A binder for the flagellar assembly factor FliW from Paenibacillus faces a chemically mixed surface. Aromatic and aliphatic side chains lie beside acidic loops and exposed backbone, so the binder must cover greasy patches while giving any polar group it buries a partner in place of water.

Target sequence: MFTCYGLKPIYSFLFFIRRLRGWRWMRLLTSRFGEVEIDKESTYIFSHGLPGFEELQQFAFLPIQEDSHFLFMQSVDQGDLAFIVTNPFEFFSDYEFDLSEAVRDELQIVKDTDVIVLSMVSVQDHIQEATVNLLAPIIINIKHKLARQIILHGSPYSIKHKLFPNNHKEDSQPGKESSTC

Starting minibinder, 71 residues: QEESSKLSYYRMTRESQRKNINYFRGLLGLKPVKEFSREELMQDLAQLIQSFVKKYGIEALKQIPGVNINL

Here is the predicted structure of the unmutated complex.
């Protein structure tokens, strides 16, 4: 049962865009704190939560615009909390890493077809300065609906990799931190 | 044991992820990924944020960690 003691008015607004396609139900802790069923097929379990939000273990992916490469990863337990995520391989064709045995076991990944990778997007001041966290991807088992944000220890990747690099200097390549003059 | 023989099997790359991400998008009712230029992707992100603000108001942006823009 969801219990959200910090319900906010915008909480209900975030769920207004309920999609009619394939989603069965999304439990809203709405204006009345009612019991609303959650369709488990629409929710992913983050058994470790996220850094800074370790207690929030249930998220749904909301495609605000049907043709966008960006999605909102919406907390089911705290309706006024969402993250922008994207497929990092659309931006960085050389991005690559291995999954450790521990991560594969925790997420019950037995086939490579069960897994996707999403990365959190940050936007400070201007869209042109948007960044993506390539150091800490979100690993998702789409079959068992389990997920975890991991850290690629020892990799050359950054938590603030520019999504839209300037043509002035080449510092957008994955695995390369530019120390340009 | 299979660790030494599974380097490509568990390696996350653009190629290994293309089909999987399109399957995931299908579960959300989205079409397969289209190829966009980097400029089109920037417009996509801008449009996404503007559409969010239009539907939920500017104050809802305060609840998205890592997003601090003046509209």
């Amino acid at each position: 049962m969801f219990t959200c003691y910090g319900l906010k008015p915008i909480y209900s607004f975030l769920f207004f865009i309920r999609r009619l396609r394939g989603w069965r139900w999304m439990r809203l802790l709405t204006s009345r704190f009612g019991e609303v069923e959650i369709d488990k097929e629409s929710t992913y379990i983050f058994s470790h939560g996220l850094p800074g939000f370790e207690e929030l273990q249930q998220f749904a992916f909301l495609p605000i615009q049907e043709d966008s490469h960006f999605l909102f990863m919406q907390s089911v337990d705290q309706g006024d909390l969402a993250f922008i995520v994207t497929n990092p391989f659309e931006f960085f064709s050389d991005y690559e890493f291995d999954l450790s045995e521990a991560v594969r076991d925790e997420l019950q990944i037995v086939k490579d077809t069960d897994v996707i990778v999403l990365s959190m997007v940050s936007v400070q001041d201007h869209i042109q300065e948007a960044t993506v966290n390539l150091l800490a991807p979100i690993i998702i088992n789409i079959k068992h609906k389990l997920a975890r944000q991991i850290i690629l220890h020892g990799s050359p990747y950054s938590i603030k990799h520019k999504l839209f690099p300037n043509n002035h200097k080449e510092d957008s390549q994955p695995g390369k931190e530019s120390s340009t003059c | 044991q299979e660790e030494s023989s599974k380097l490509s099997y568990y390696r996350m790359t653009r190629e290994s992820q293309r089909k999987n991400i399109n399957y995931f998008r299908g579960l959300l009712g989205l079409k397969p990924v289209k190829e966009f230029s980097r400029e089109e992707l920037m417009q996509d992100l801008a449009q996404l944020i503007q559409s969010f603000v239009k539907k939920y108001g500017i104050e809802a942006l305060k609840q998205i960690p890592g997003v601090n823009i003046n509209l």

All structures and outcomes here are computed predictions, not measurements, and real binding may differ. Each design is compared with the baseline, the best design so far, and its swaps carry forward only if it becomes the new baseline. Residues belong to the binder unless marked as the target's.

Q: How is the thermodynamic favourability of binding affected by Y9P/L41V?

A: It is predicted to be essentially unaffected. In the opening loop, P9 rests against target D112, whereas tyrosine has no lasting partner. In helix 2, the smaller V41 keeps target H69 and F91 and adds target F70 and F164. Losses elsewhere, including L45's contact with target F164, may offset these gains.

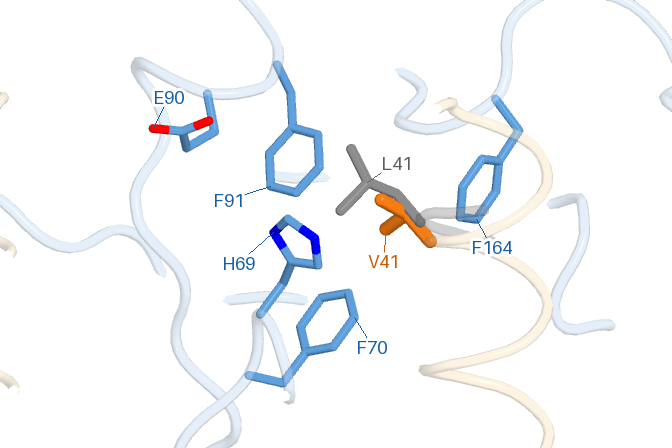
L41V beside target H69, F70, F91 and F164, with the old side chain gray, the new one orange and target residues blue. Each close-up shows one of several predicted models, with close polar atoms joined by dashes; some don't hold up in repeat predictions, and the text doesn't count them.

Q: True or false: the F24L design binds the target less tightly than the baseline does.

A: True, it is predicted to bind less tightly. F24, in helix 1, sits among target Y44, F61, I116 and I142. Leucine stays there but no longer reaches target I142, suggesting that the larger aromatic ring fills this hydrophobic patch better. New salt bridges from R14 and R18 to target E90 do not make up the difference.

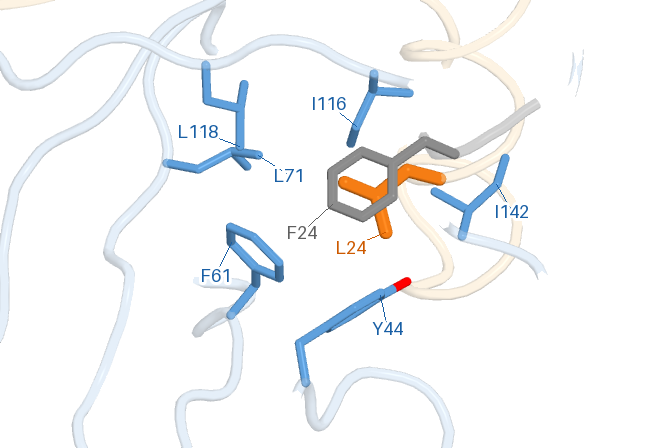
F24L among target Y44, F61, I116 and I142.

Q: I'm deciding whether to order Y9F/L30M. Does it bind better or worse than the baseline?

A: Neither; predicted binding is about the same. F9 gains a footing along target V110, K111 and D112. In the loop after helix 1, the longer M30 keeps leucine's contacts with target P63 and E66 and extends to target L71. The wider coverage brings no clear benefit.

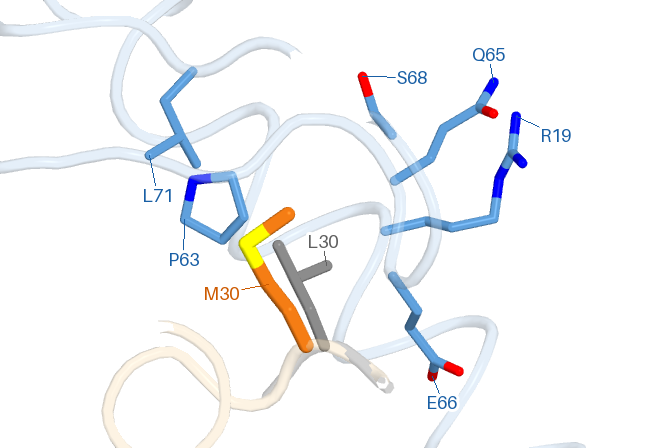
L30M near target P63, E66 and L71.

Q: What does P65V do to the thermodynamic favourability of binding?

A: It goes up in the prediction, and this design becomes the baseline. In the binder's closing loop, valine gives up proline's contact with target F53, stays against target L81 and F83, and forms a backbone hydrogen bond with target A82. Unlike proline, valine has an amide hydrogen and readily adopts an extended shape, which may help it pair with this target strand.

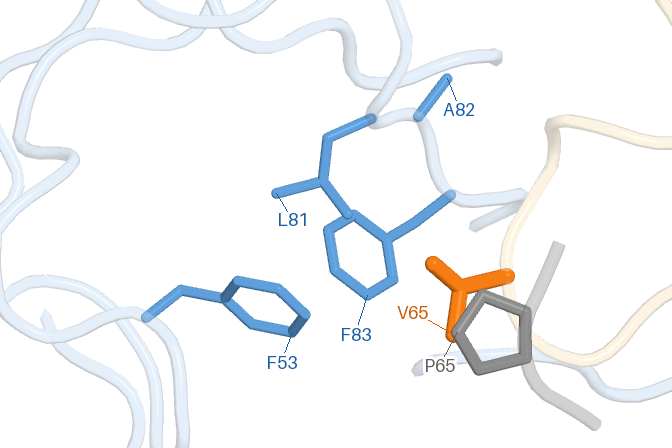
P65V beside target F53, L81, A82 and F83.

Q: True or false: adding V33H makes the baseline bind less tightly.

A: False; modelled binding is roughly equal. Valine and histidine both lean on target H69 from this loop position, so the contact seems to tolerate either a small aliphatic group or a polar ring.

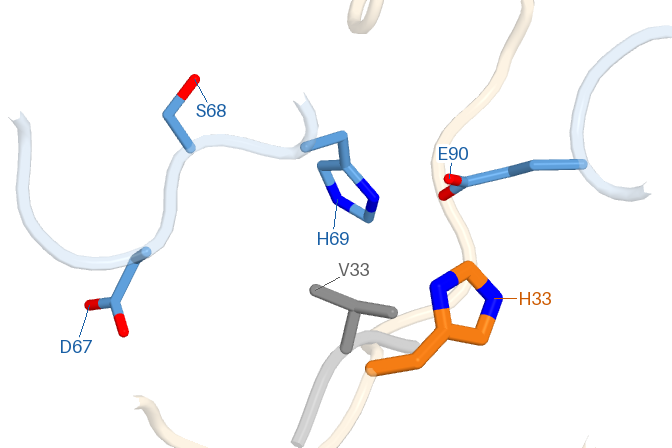
V33H near target D67, S68, H69 and E90.

Q: If I order S8A/L45Q, should I expect better or worse binding than the baseline's?

A: Far worse; predicted binding drops sharply. In the opening loop, A8 only grazes target R104, losing the hydrogen bond made by S8's backbone. In helix 2, L45 nestles among target F70, I127 and F164, and glutamine loses target I127. Placing a polar amide among greasy side chains is a plausible cost, but the swaps come together, so neither can be blamed alone.

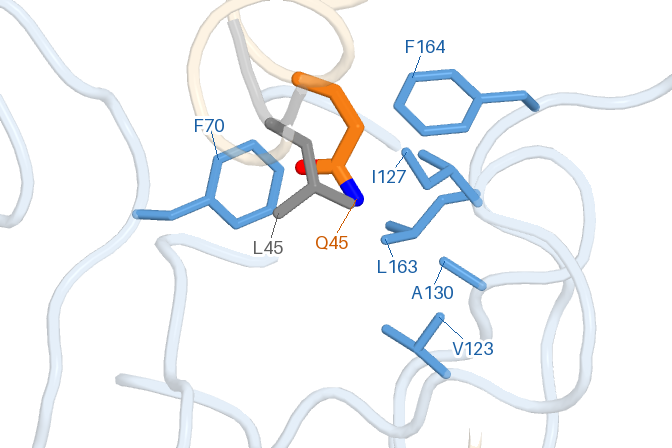
L45Q among target F70, I127 and F164.

Q: How does R14Q/L28M affect the thermodynamic favourability of binding?

A: The computed result is little changed. Both swaps lie in helix 1. Q14 keeps arginine's contacts with target F89 and S93 and hydrogen-bonds to the backbone of target F89, suggesting that the charge is dispensable. M28 stays on target F61 while trading target S42 for target L71.

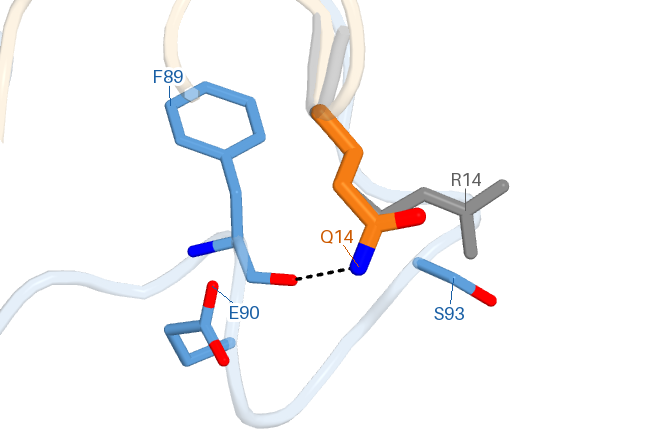
R14Q beside target F89, E90 and S93.

Q: True or false: the Q63K design holds the target less tightly than the baseline.

A: False; the two are expected to bind about equally. Q63, in helix 3, only brushes target D80 and A82. Lysine settles against target D80 and forms a backbone hydrogen bond with target A82, but also presses its positive charge close to target R32. That repulsion may cancel the closer fit.

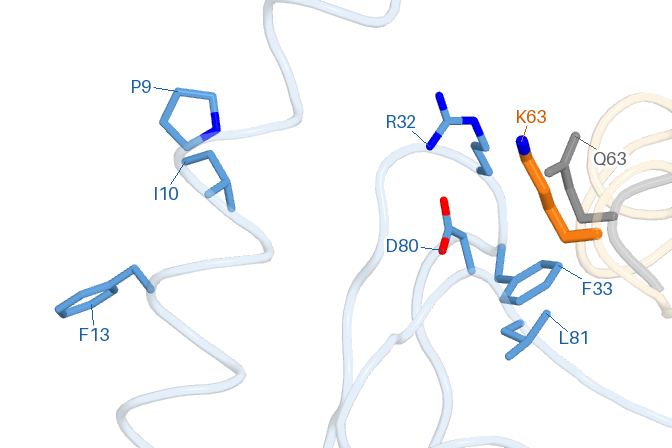
Q63K near target R32, D80 and L81.

Q: I'm considering L28M/L41K. Is it a better or worse binder than the baseline?

A: Neither, according to the prediction. M28 again exchanges target S42 for target L71. K41 keeps leucine's contacts with target H69 and F91, probably through its hydrocarbon stem, and now meets target E90 through a hydrogen bond to that residue's backbone. Nearby, R38 loses its hydrogen bonds to the backbone of target F91 and L163, perhaps evening things out.

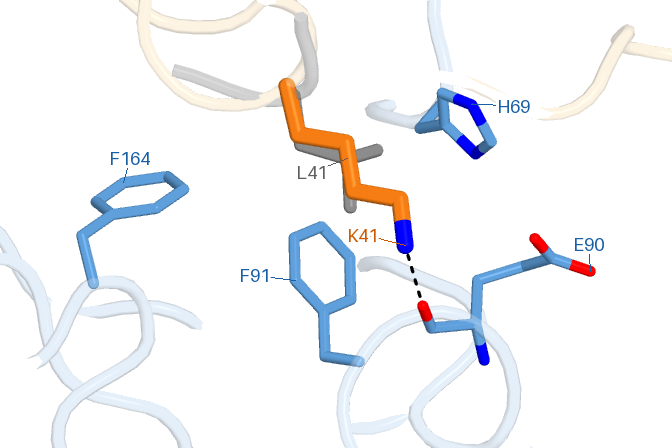
L41K among target H69, E90, F91 and F164.

Q: How does the thermodynamic favourability of binding respond to F36S/D44V?

A: It is predicted to hold steady. In the loop before helix 2, serine replaces phenylalanine's packing against target H69 with a hydrogen bond. In the helix itself, V44 keeps target F70 but forfeits aspartate's hydrogen bonds to target S68 and the backbone of target H69. The swaps may each be tolerated, or their effects may cancel.

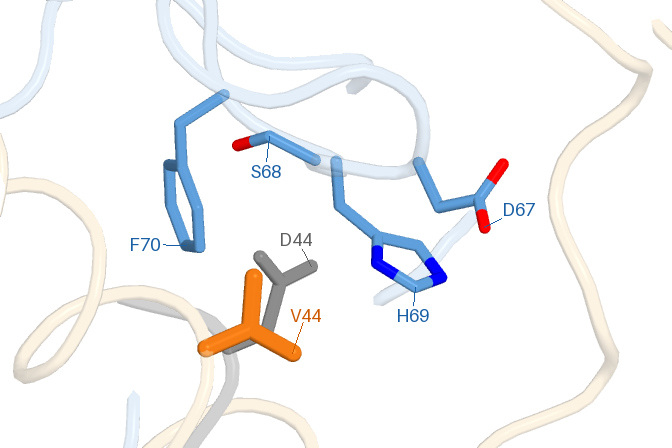
D44V beside target S68, H69 and F70.

Q: True or false: the T13L/V65P design binds less tightly than the baseline.

A: False; computed binding is roughly equal, and the baseline keeps T13 and V65. In the opening loop, T13 skims target F89, Y95 and E96, while leucine finds no stable partner. Proline retains target L81 and F83 but loses the backbone bond to target A82. Given the earlier gain from P65V, the contacts do not explain this tie, and that bond cannot be called essential.

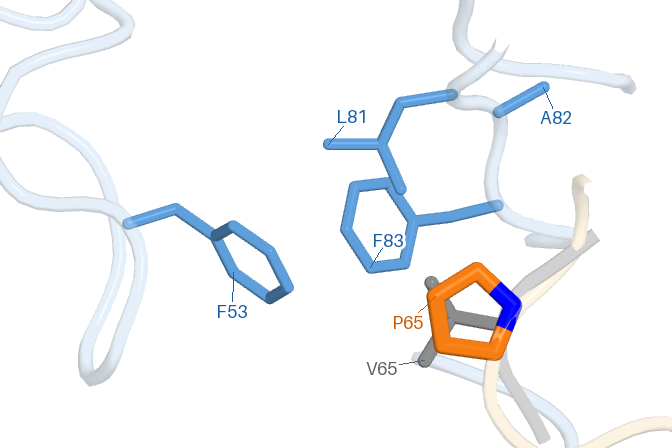
V65P beside target F53, L81, A82 and F83.

Q: I'm weighing an order for M12A/F36Q. Does it bind better or worse than the baseline?

A: Better; predicted binding improves, and both swaps join P65V in the new baseline. In the opening loop, A12 keeps methionine's backbone hydrogen bond and packing with target F97 but gives up target L99, V115 and V117. Y10 now reaches target V115, possibly using the vacated room. Q36 hydrogen-bonds to target H69, whose polar ring phenylalanine merely lies against. Either swap, or both, could supply the gain.

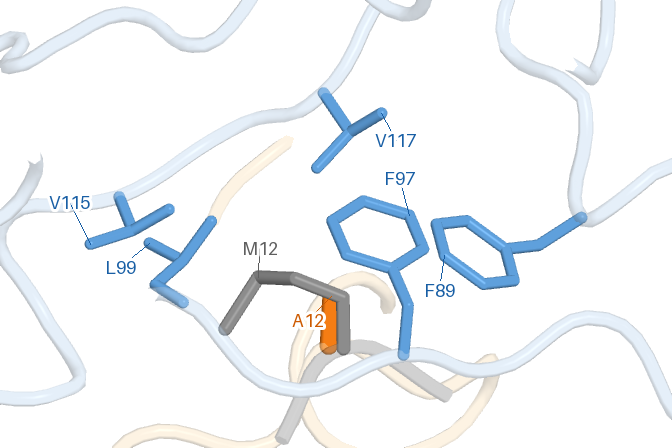
M12A among target F97, L99, V115 and V117.

Q: How is the thermodynamic favourability of binding affected by L45I?

A: It stays about level in the model. Isoleucine meets target F70, I127 and F164 just as leucine does. This hydrophobic cluster appears to accept different branching when size and nonpolar character are preserved.

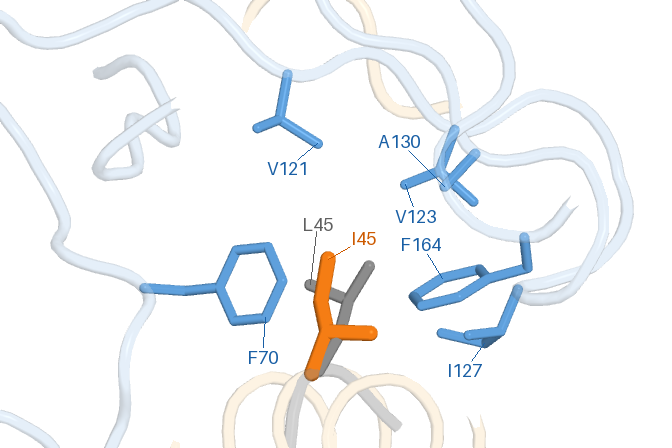
L45I among target F70, I127 and F164.

Q: True or false: Y23R loosens binding relative to the baseline.

A: False; predicted affinity is much the same. In helix 1, arginine keeps tyrosine's contact with target I142 and adds a salt bridge to target D114 and a hydrogen bond to the backbone of target T113. Such polar pairs must displace water, which may explain why they yield no net gain.

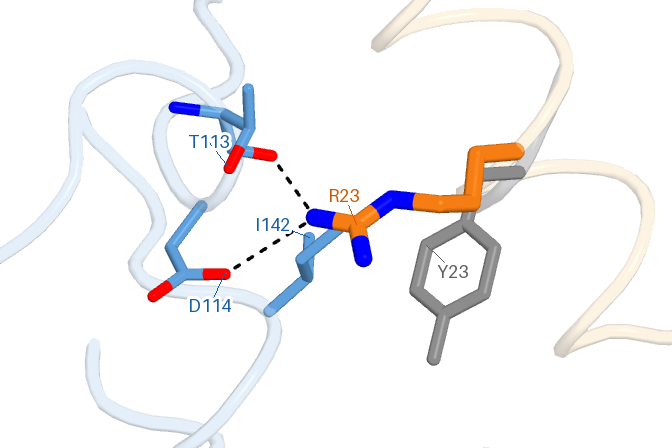
Y23R near target T113, D114 and I142.

Q: Would ordering V67Y get me a better or worse binder than the baseline?

A: Neither; expected binding is about the same. Valine and tyrosine both rest on target V123 from the closing loop, and the larger ring finds no further partner. Nearby, I69 gains target D125 and H126 while I64 loses target F83.

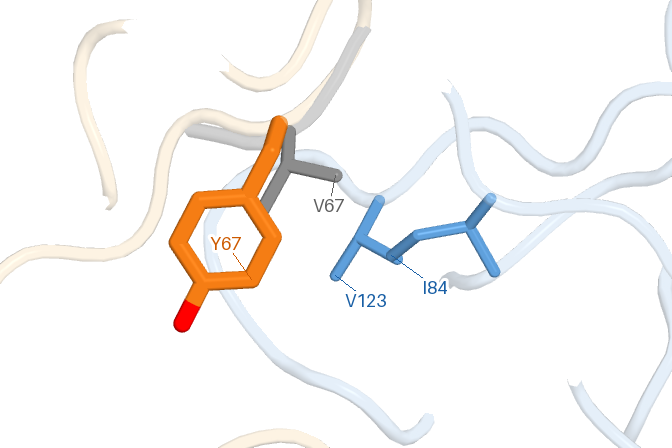
V67Y beside target I84 and V123.

Q: What happens to the thermodynamic favourability of binding with E39G?

A: It is predicted to be largely unaffected. E39, in helix 2, has only a glancing contact with target N167, and glycine has no persistent one, so there is probably little to lose at the interface.

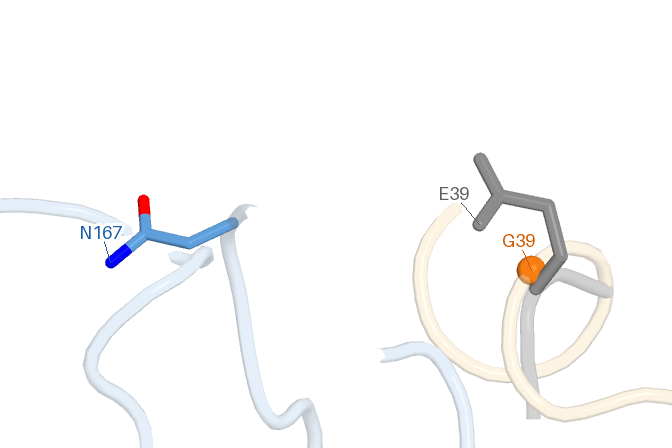
E39G near target N167.

The best design overall is M12A/F36Q/P65V. Its interface is modelled with confidence, and it is predicted to bind better than the starting minibinder.

Final sequence: QEESSKLSYYRATRESQRKNINYFRGLLGLKPVKEQSREELMQDLAQLIQSFVKKYGIEALKQIVGVNINL

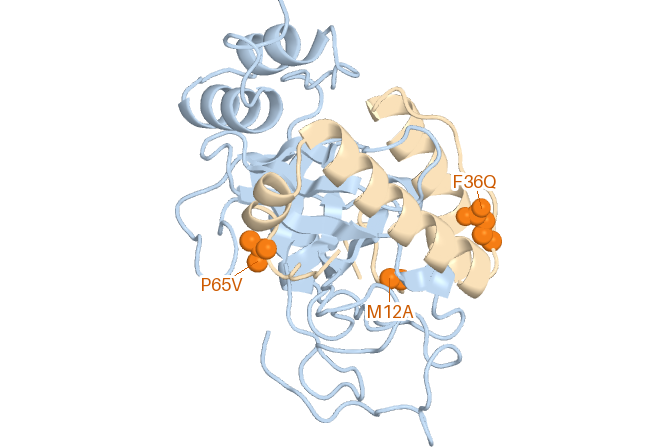
The whole final complex, with the target pale blue, the binder pale orange and the side chains changed by M12A/F36Q/P65V as orange spheres.

The predictions favour a binder that anchors its helices in the target's hydrophobic patches. Position 24 does better with phenylalanine than leucine against target Y44, F61, I116 and I142. Position 45 takes leucine or isoleucine against target F70, I127 and F164, while L48 and F52, never varied, cover target F72.

The loops at either end supply backbone pairing: Y10 and A12 with target L99 and F97, V65 with target A82, and G66 and N68 with target V123. Valine is favoured over proline at 65 as a single swap, although that advantage is not seen when proline returns alongside T13L. A small alanine at 12 and a hydrogen-bonding glutamine at 36, facing target H69, are favoured as a pair.

The changes to avoid, on these predictions, are shrinking F24 to leucine and, above all, combining a polar glutamine at 45 with S8A. Positions 9, 23, 28, 33, 39, 41 and 67 appear tolerant of the swaps tried, and added contacts there bring no clear gain in predicted binding.